# Mutating a nanobody against a Streptomyces helix-turn-helix protein

A histidine stands near the end of a short helix, with acidic residues before it and a glycine-led loop just beyond. Its ring can both stack and hydrogen-bond, making it a distinctive landmark on the target, a helix-turn-helix domain-containing protein from Streptomyces.

Target sequence: MLRLATDVLREKATEAGHETQEDIAGHAGIDRSALSRLMAGHTTPTLATVRRLAMAYGVPMDDLVIERVPVKATGAPKVHGRPEPVQRVPA

Starting nanobody sequence: QVQLVESGGGLVQAGGSLRLSCAASGSIDYIYNMGWYRQAPGKQRELVAAIYGYGKLRYADSVKGRFTLSRDNAKNTVYLQMNSLKPEDTAVYYCNVVSNGNYWGQGTQVTVSS

Every structure here is predicted, and every change in binding comes from a computational model scoring those interfaces, not from measurement. Numbering runs sequentially along each chain rather than following an antibody scheme. All mutations are in the binder, and each round is compared with the template, the best design so far. The first template is the starting nanobody, which the model cannot place on the target with confidence.

1. How does Y32→E, in CDR1, look for binding? Poor: predicted binding deteriorates. An aromatic ring gives way to a negative charge, but neither design has a reliable placement, so no contact can explain the decline. The template keeps its tyrosine.

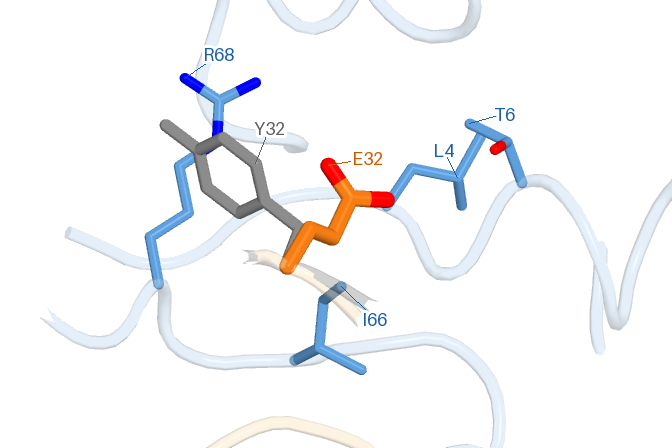
Y32→E with the designs superimposed, showing the old side chain in gray, the new one in orange, and target L4, T6, I66 and R68 in blue. Each close-up shows one of several predicted models, with close polar atoms joined by dashes; the discussion ignores those that don't recur across predictions.

2. Is it true that N100→D, in CDR3, would impair recognition of the target? Yes, the model expects it to. Aspartate keeps the shape of asparagine while adding a charge and losing a hydrogen-bond donor. With the docking still uncertain, the cause is unknown, and the mutation is dropped.

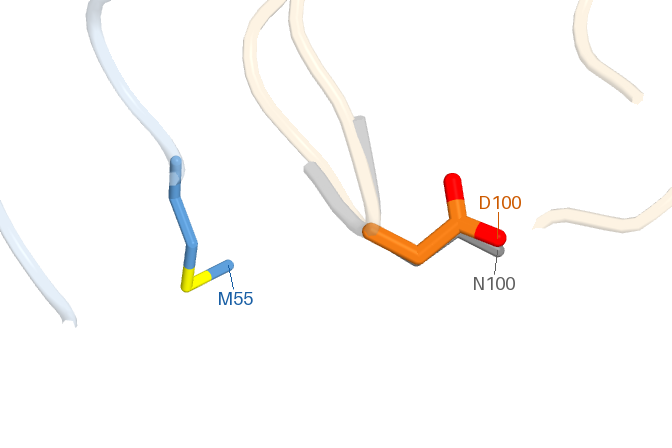
N100→D near target M55, with the designs superimposed.

3. What is the expected affinity change when Y32→K in CDR1, K56→I in CDR2 and N102→K in CDR3 are combined? A decrease. Positive charge appears in two loops and leaves the third, without producing a trustworthy complex. No single mutation can be blamed, and none is kept.

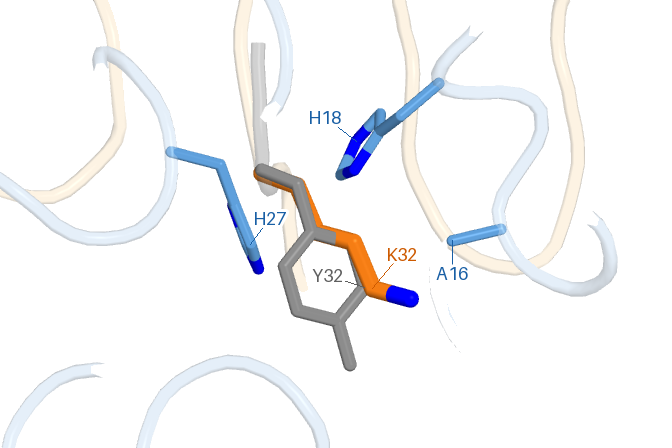
Y32→K near target A16, H18 and H27, with the designs superimposed.

4. Is the Y52→T variant, altered in CDR2, a poorer binder than the template? Yes, poorer by prediction. Threonine retains a hydroxyl but gives up the broad ring. The binder's position remains unresolved, so there are no contacts to compare, and tyrosine stays.

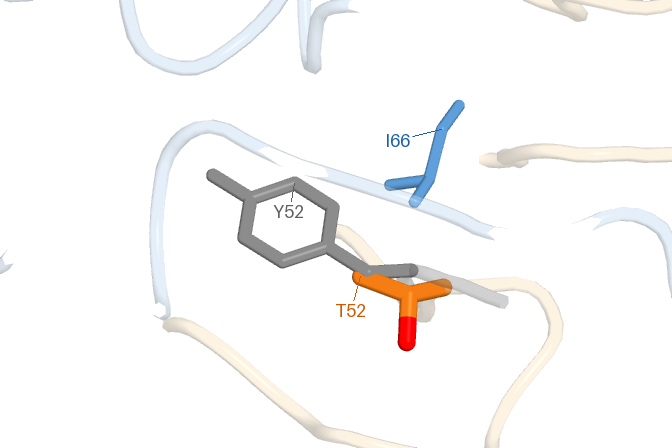
Y52→T near target I66, with the designs superimposed.

5. How does Y52→Q look at the same position? Unfavorable, as computed binding weakens. Glutamine offers more reach than threonine and a polar amide, yet this variant also finds no dependable fit and is set aside.

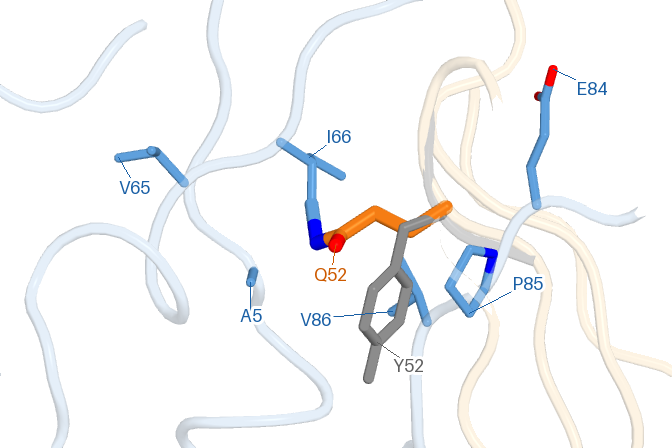
Y52→Q near target A5, V65, I66, E84, P85 and V86, with the designs superimposed.

6. Would Y52→L impair recognition? It would, according to the model. Leucine is hydrophobic but has no flat face, and the docking is again uncertain. A small polar, a longer polar and an aliphatic side chain all trail tyrosine, which suggests that the ring matters. The template is unchanged.

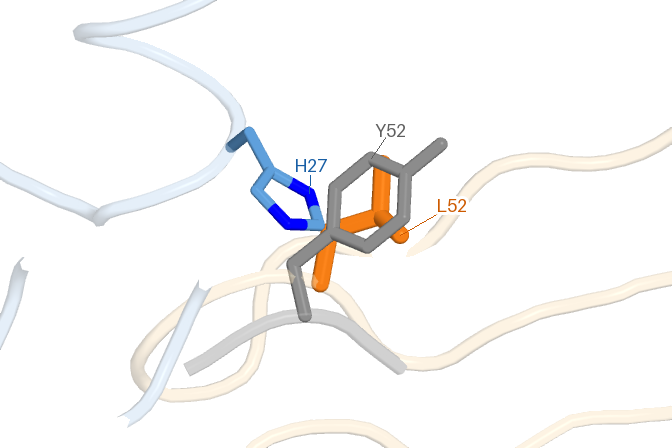
Y52→L near target H27, with the designs superimposed.

7. What affinity change is expected from G53→S, in CDR2? An increase. The binder now has a credible placement, in which its S53 just grazes target G29 and R52. Such light contact hardly explains the gain. Serine allows fewer backbone conformations than glycine, so it may steady the loop in a useful shape. This variant becomes the template.

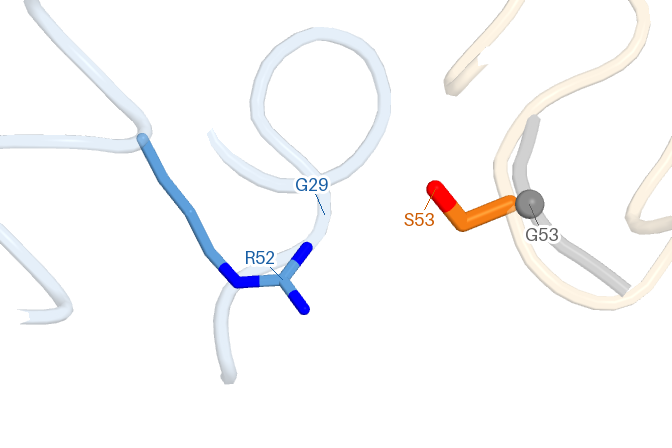
G53→S near target G29 and R52, with the designs superimposed.

8. Is the V98→P variant, altered in CDR3, a poorer binder than the template? Yes, it is predicted to be far poorer. Binder V98 rests against target A56, a hydrophobic pairing on a helix. With proline, the model can no longer place the binder reliably. Proline restricts the backbone and removes its amide hydrogen, so it may distort the loop as well as alter the packing. Valine stays.

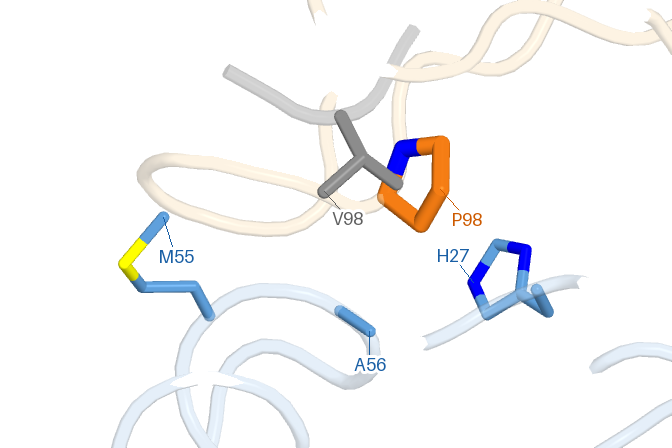
V98→P near target H27, M55 and A56, with the designs superimposed.

9. How does N102→F, also in CDR3, look for binding? Very poor: modelled binding falls sharply. Binder N102 lies against target A56 and Y57 and makes a backbone-to-backbone hydrogen bond with target M55. Phenylalanine could in principle keep that bond, yet the whole arrangement becomes uncertain. Its bulk may prevent the backbones from approaching closely, and it is not kept.

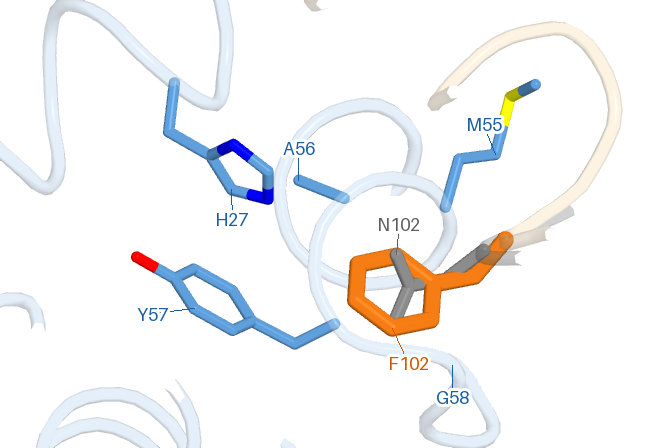
N102→F near target H27, M55, A56, Y57 and G58.

10. Is it true that V98→A would impair recognition? True, and severely so in the prediction. Alanine imposes none of proline's backbone constraints, but it too leaves the binder without a settled position. Both results fit the idea that valine's branched side chain is needed to fill the space against target A56. The template retains it.

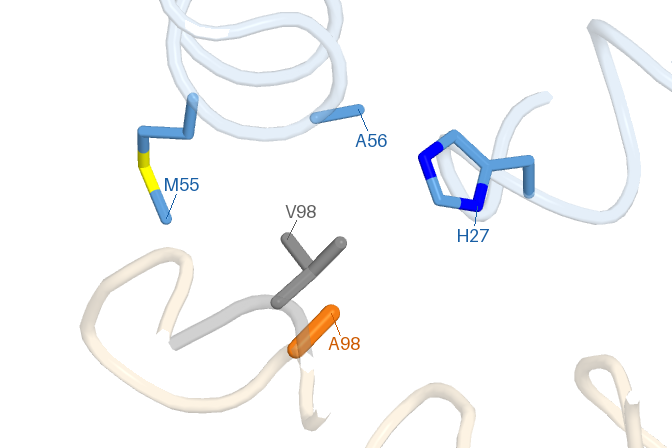
V98→A near target H27, M55 and A56.

11. What is the expected affinity change for N33→K, in CDR1? A large decrease. Binder N33 hydrogen-bonds to the backbone of target H27, the landmark histidine, and with lysine no convincing complex remains. A long, charged side chain is probably hard to accommodate where a short amide reaches the target's main chain. The mutation is discarded.

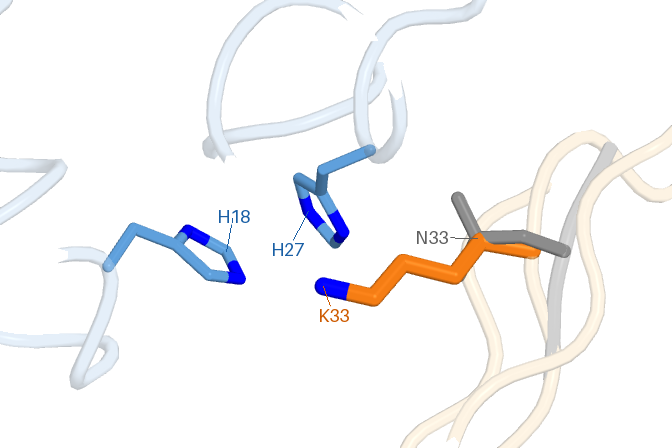
N33→K near target H18 and H27, with the designs superimposed.

12. Is the Y52→F variant a poorer binder than the template? No, it is predicted to be better. Binder Y52 lies over target G26 and H27, and phenylalanine keeps those contacts while adding target D23. Glycine leaves the helix surface open to a flat ring, and removing the hydroxyl may let that ring settle closer. F52 joins S53 in the template.

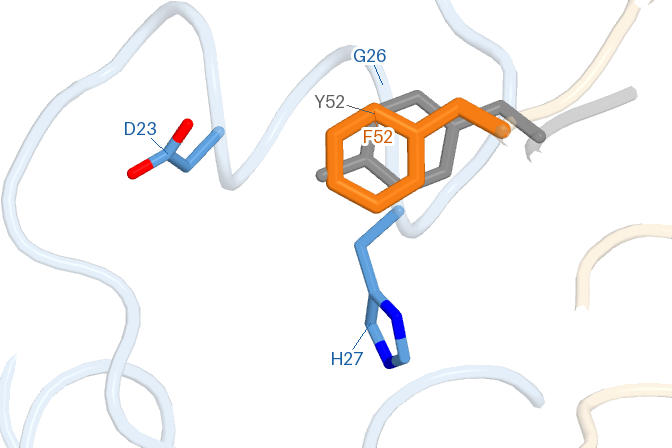
Y52→F near target D23, G26 and H27.

13. How does G101→V, in CDR3, look for binding? Unpromising, since predicted binding declines. Glycine and valine alike only brush target M55, so the extra carbons add no useful packing. Elsewhere, a hydrogen bond that the template makes from binder S53 to target R52 disappears. Valine may reshape CDR3 and nudge the binder out of register, so glycine stays.

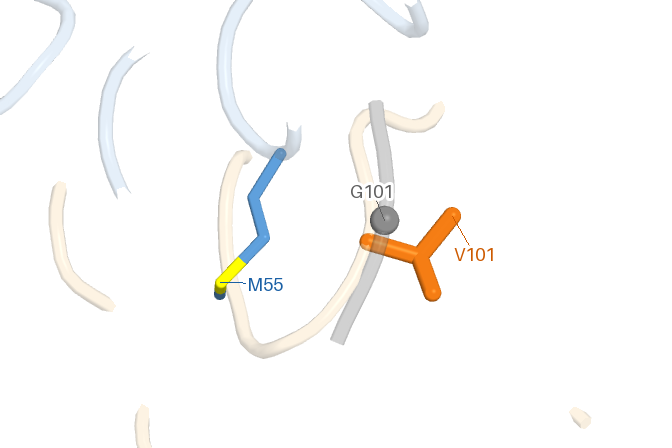
G101→V near target M55.

14. Would F52→I and Y54→W in CDR2, together with N96→S at the base of CDR3, impair recognition? Yes, the computed loss is large. In the template, binder F52 covers target D23, G26 and H27, while binder Y54 and N96 only skim target G29 and H27, respectively. The variant cannot be docked with any assurance. Losing the flat ring at binder position 52 is a plausible cause, but the mutations are not tested separately. All are dropped.

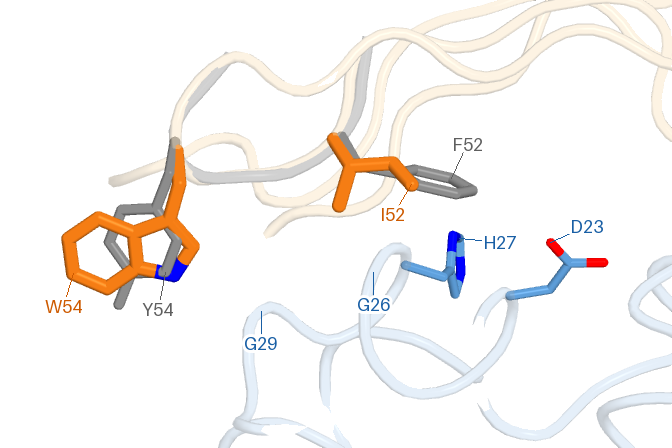
F52→I and Y54→W near target D23, G26, H27 and G29, with the designs superimposed.

15. What affinity change is expected from Y32→F, F52→Y and Y54→D together? A steep decrease. Binder Y32 leans on target R52 and M55, whereas phenylalanine keeps only M55. Tyrosine at binder position 52 gives up target D23, and aspartate at position 54 loses the faint touch on target G29. The bond from binder S53 to target R52 also goes. Contact thins in several places, so the blame cannot be apportioned, and the template stands.

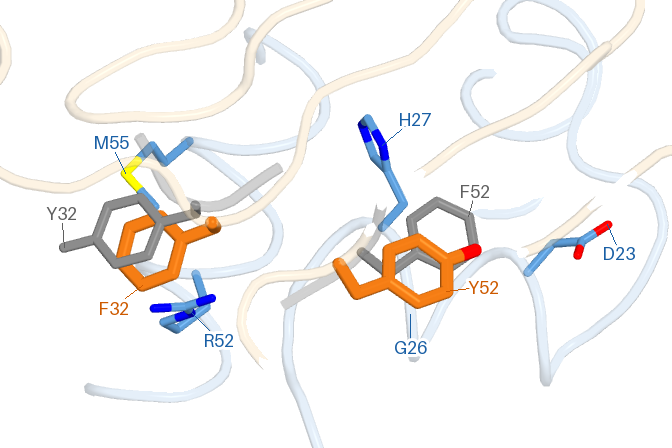
F52→Y and Y32→F near target D23, G26, H27, R52 and M55.

16. Is the variant with N33→L in CDR1 and S53→K and R58→Q in CDR2 a poorer binder than the template? Yes, much poorer in the model. The template has hydrogen bonds from binder N33 to the target H27 backbone and from binder S53 to target R52, plus a salt bridge from binder R58 to target D23. The variant has no reliable placement. Leucine's side chain cannot hydrogen-bond, lysine may repel the target arginine, and glutamine lacks the charge for a salt bridge. Any of these could contribute, and none is carried forward.

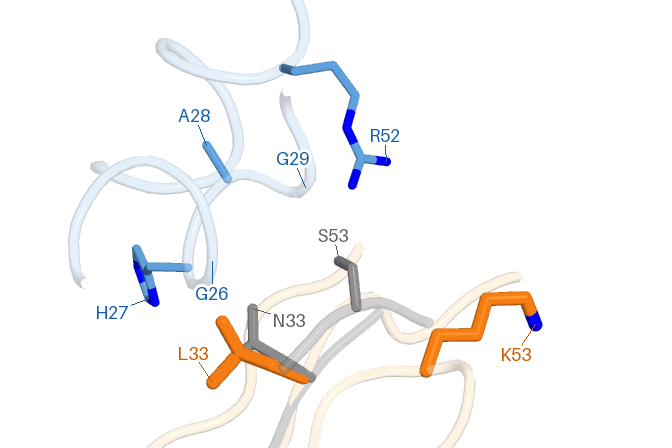
S53→K and N33→L near target G26, H27, A28, G29 and R52, with the designs superimposed.

17. How does Y32→S look for binding? Poor, with predicted binding reduced. Tyrosine reaches target R52 and M55, but serine makes no lasting contact, and the bond between binder S53 and target R52 is lost too. A hydroxyl alone seems insufficient: the ring may supply both reach and a surface that holds the arginine in place. Y32 remains in the binder.

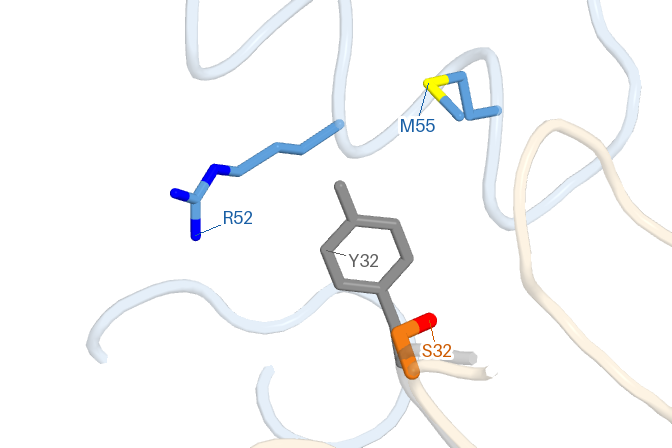
Y32→S near target R52 and M55.

18. Is it true that N33→S, K56→L and R58→K together would impair recognition? Not true; recognition is predicted to improve. Binder S33 hydrogen-bonds to target H27 and nestles against it, where asparagine bonded to its backbone. Binder L56 trades a salt bridge with target E22 for packing against that residue. Binder K58 keeps the salt bridge to target D23, lies along it, and also pairs with target E19, a good match for this acidic patch. Elsewhere, binder Y32, L47 and F52 gain contact with target G29, G17 and H18, respectively. In the framework, binder Y37 stops packing against target A16 and H18, and binder R45 leaves target A16. The binder appears to reseat slightly, and the credit belongs to the set, which becomes the template.

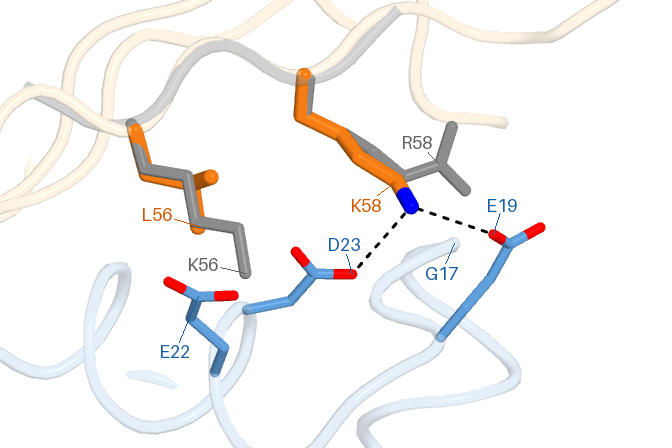
R58→K and K56→L near target G17, E19, E22 and D23, with the designs superimposed.

19. What is the expected affinity change for N96→R? A large decrease. Binder N96 sits at the fringe of target H27, and with arginine the model loses confidence in the complex. A light contact need not mean spare room, and this long, charged side chain probably crowds the interface. Asparagine stays.

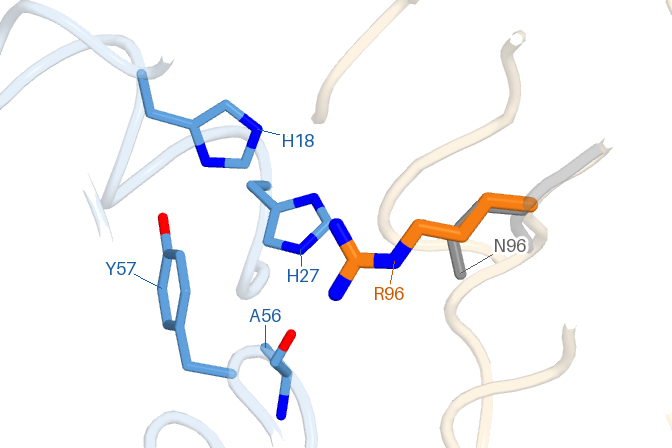
N96→R near target H18, H27, A56 and Y57, with the designs superimposed.

The best design overall comes from round 18 and carries N33→S, Y52→F, G53→S, K56→L and R58→K. Its predicted binding is far better than that of the starting nanobody, and its interface is modelled with confidence.

Final sequence: QVQLVESGGGLVQAGGSLRLSCAASGSIDYIYSMGWYRQAPGKQRELVAAIFSYGLLKYADSVKGRFTLSRDNAKNTVYLQMNSLKPEDTAVYYCNVVSNGNYWGQGTQVTVSS

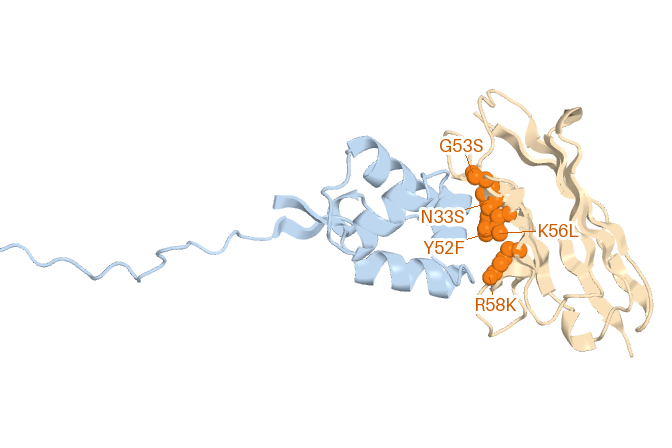
The final complex, with the target in pale blue, the binder in pale orange, and side chains that differ from the start as orange spheres.

What does this target want from a binder? Around target G26 and H27, the predictions favor a flat ring flanked by small polar residues. Binder F52 spreads over target H18, D23, G26 and H27, while binder S33 hydrogen-bonds to H27 and binder S53 to the G26 backbone. Binder Y54 rests against target G26 and R32 and bonds to the backbone of target I30 and D31.

On the acidic side, they favor a positive charge at binder position 58, where lysine pairs with target E19 and D23. Binder L56 lies beside target E22, although its benefit is never isolated. The framework helps too, with binder Y37 hydrogen-bonding to target H18 and binder L47 meeting target G17.

Toward the helix carrying target R52, they favor tyrosine at binder position 32, which covers target A28, G29 and R52 and hydrogen-bonds to the arginine. In CDR3, binder V98 fits against target A56, and binder N102 contacts target M55 and bonds to the backbone of M55 and A56.

The predictions argue against non-aromatic residues at binder position 52, long charged side chains at 33 or 96, shrinking Y32 or V98, proline at 98, acid at 100, and added bulk at 101 or 102.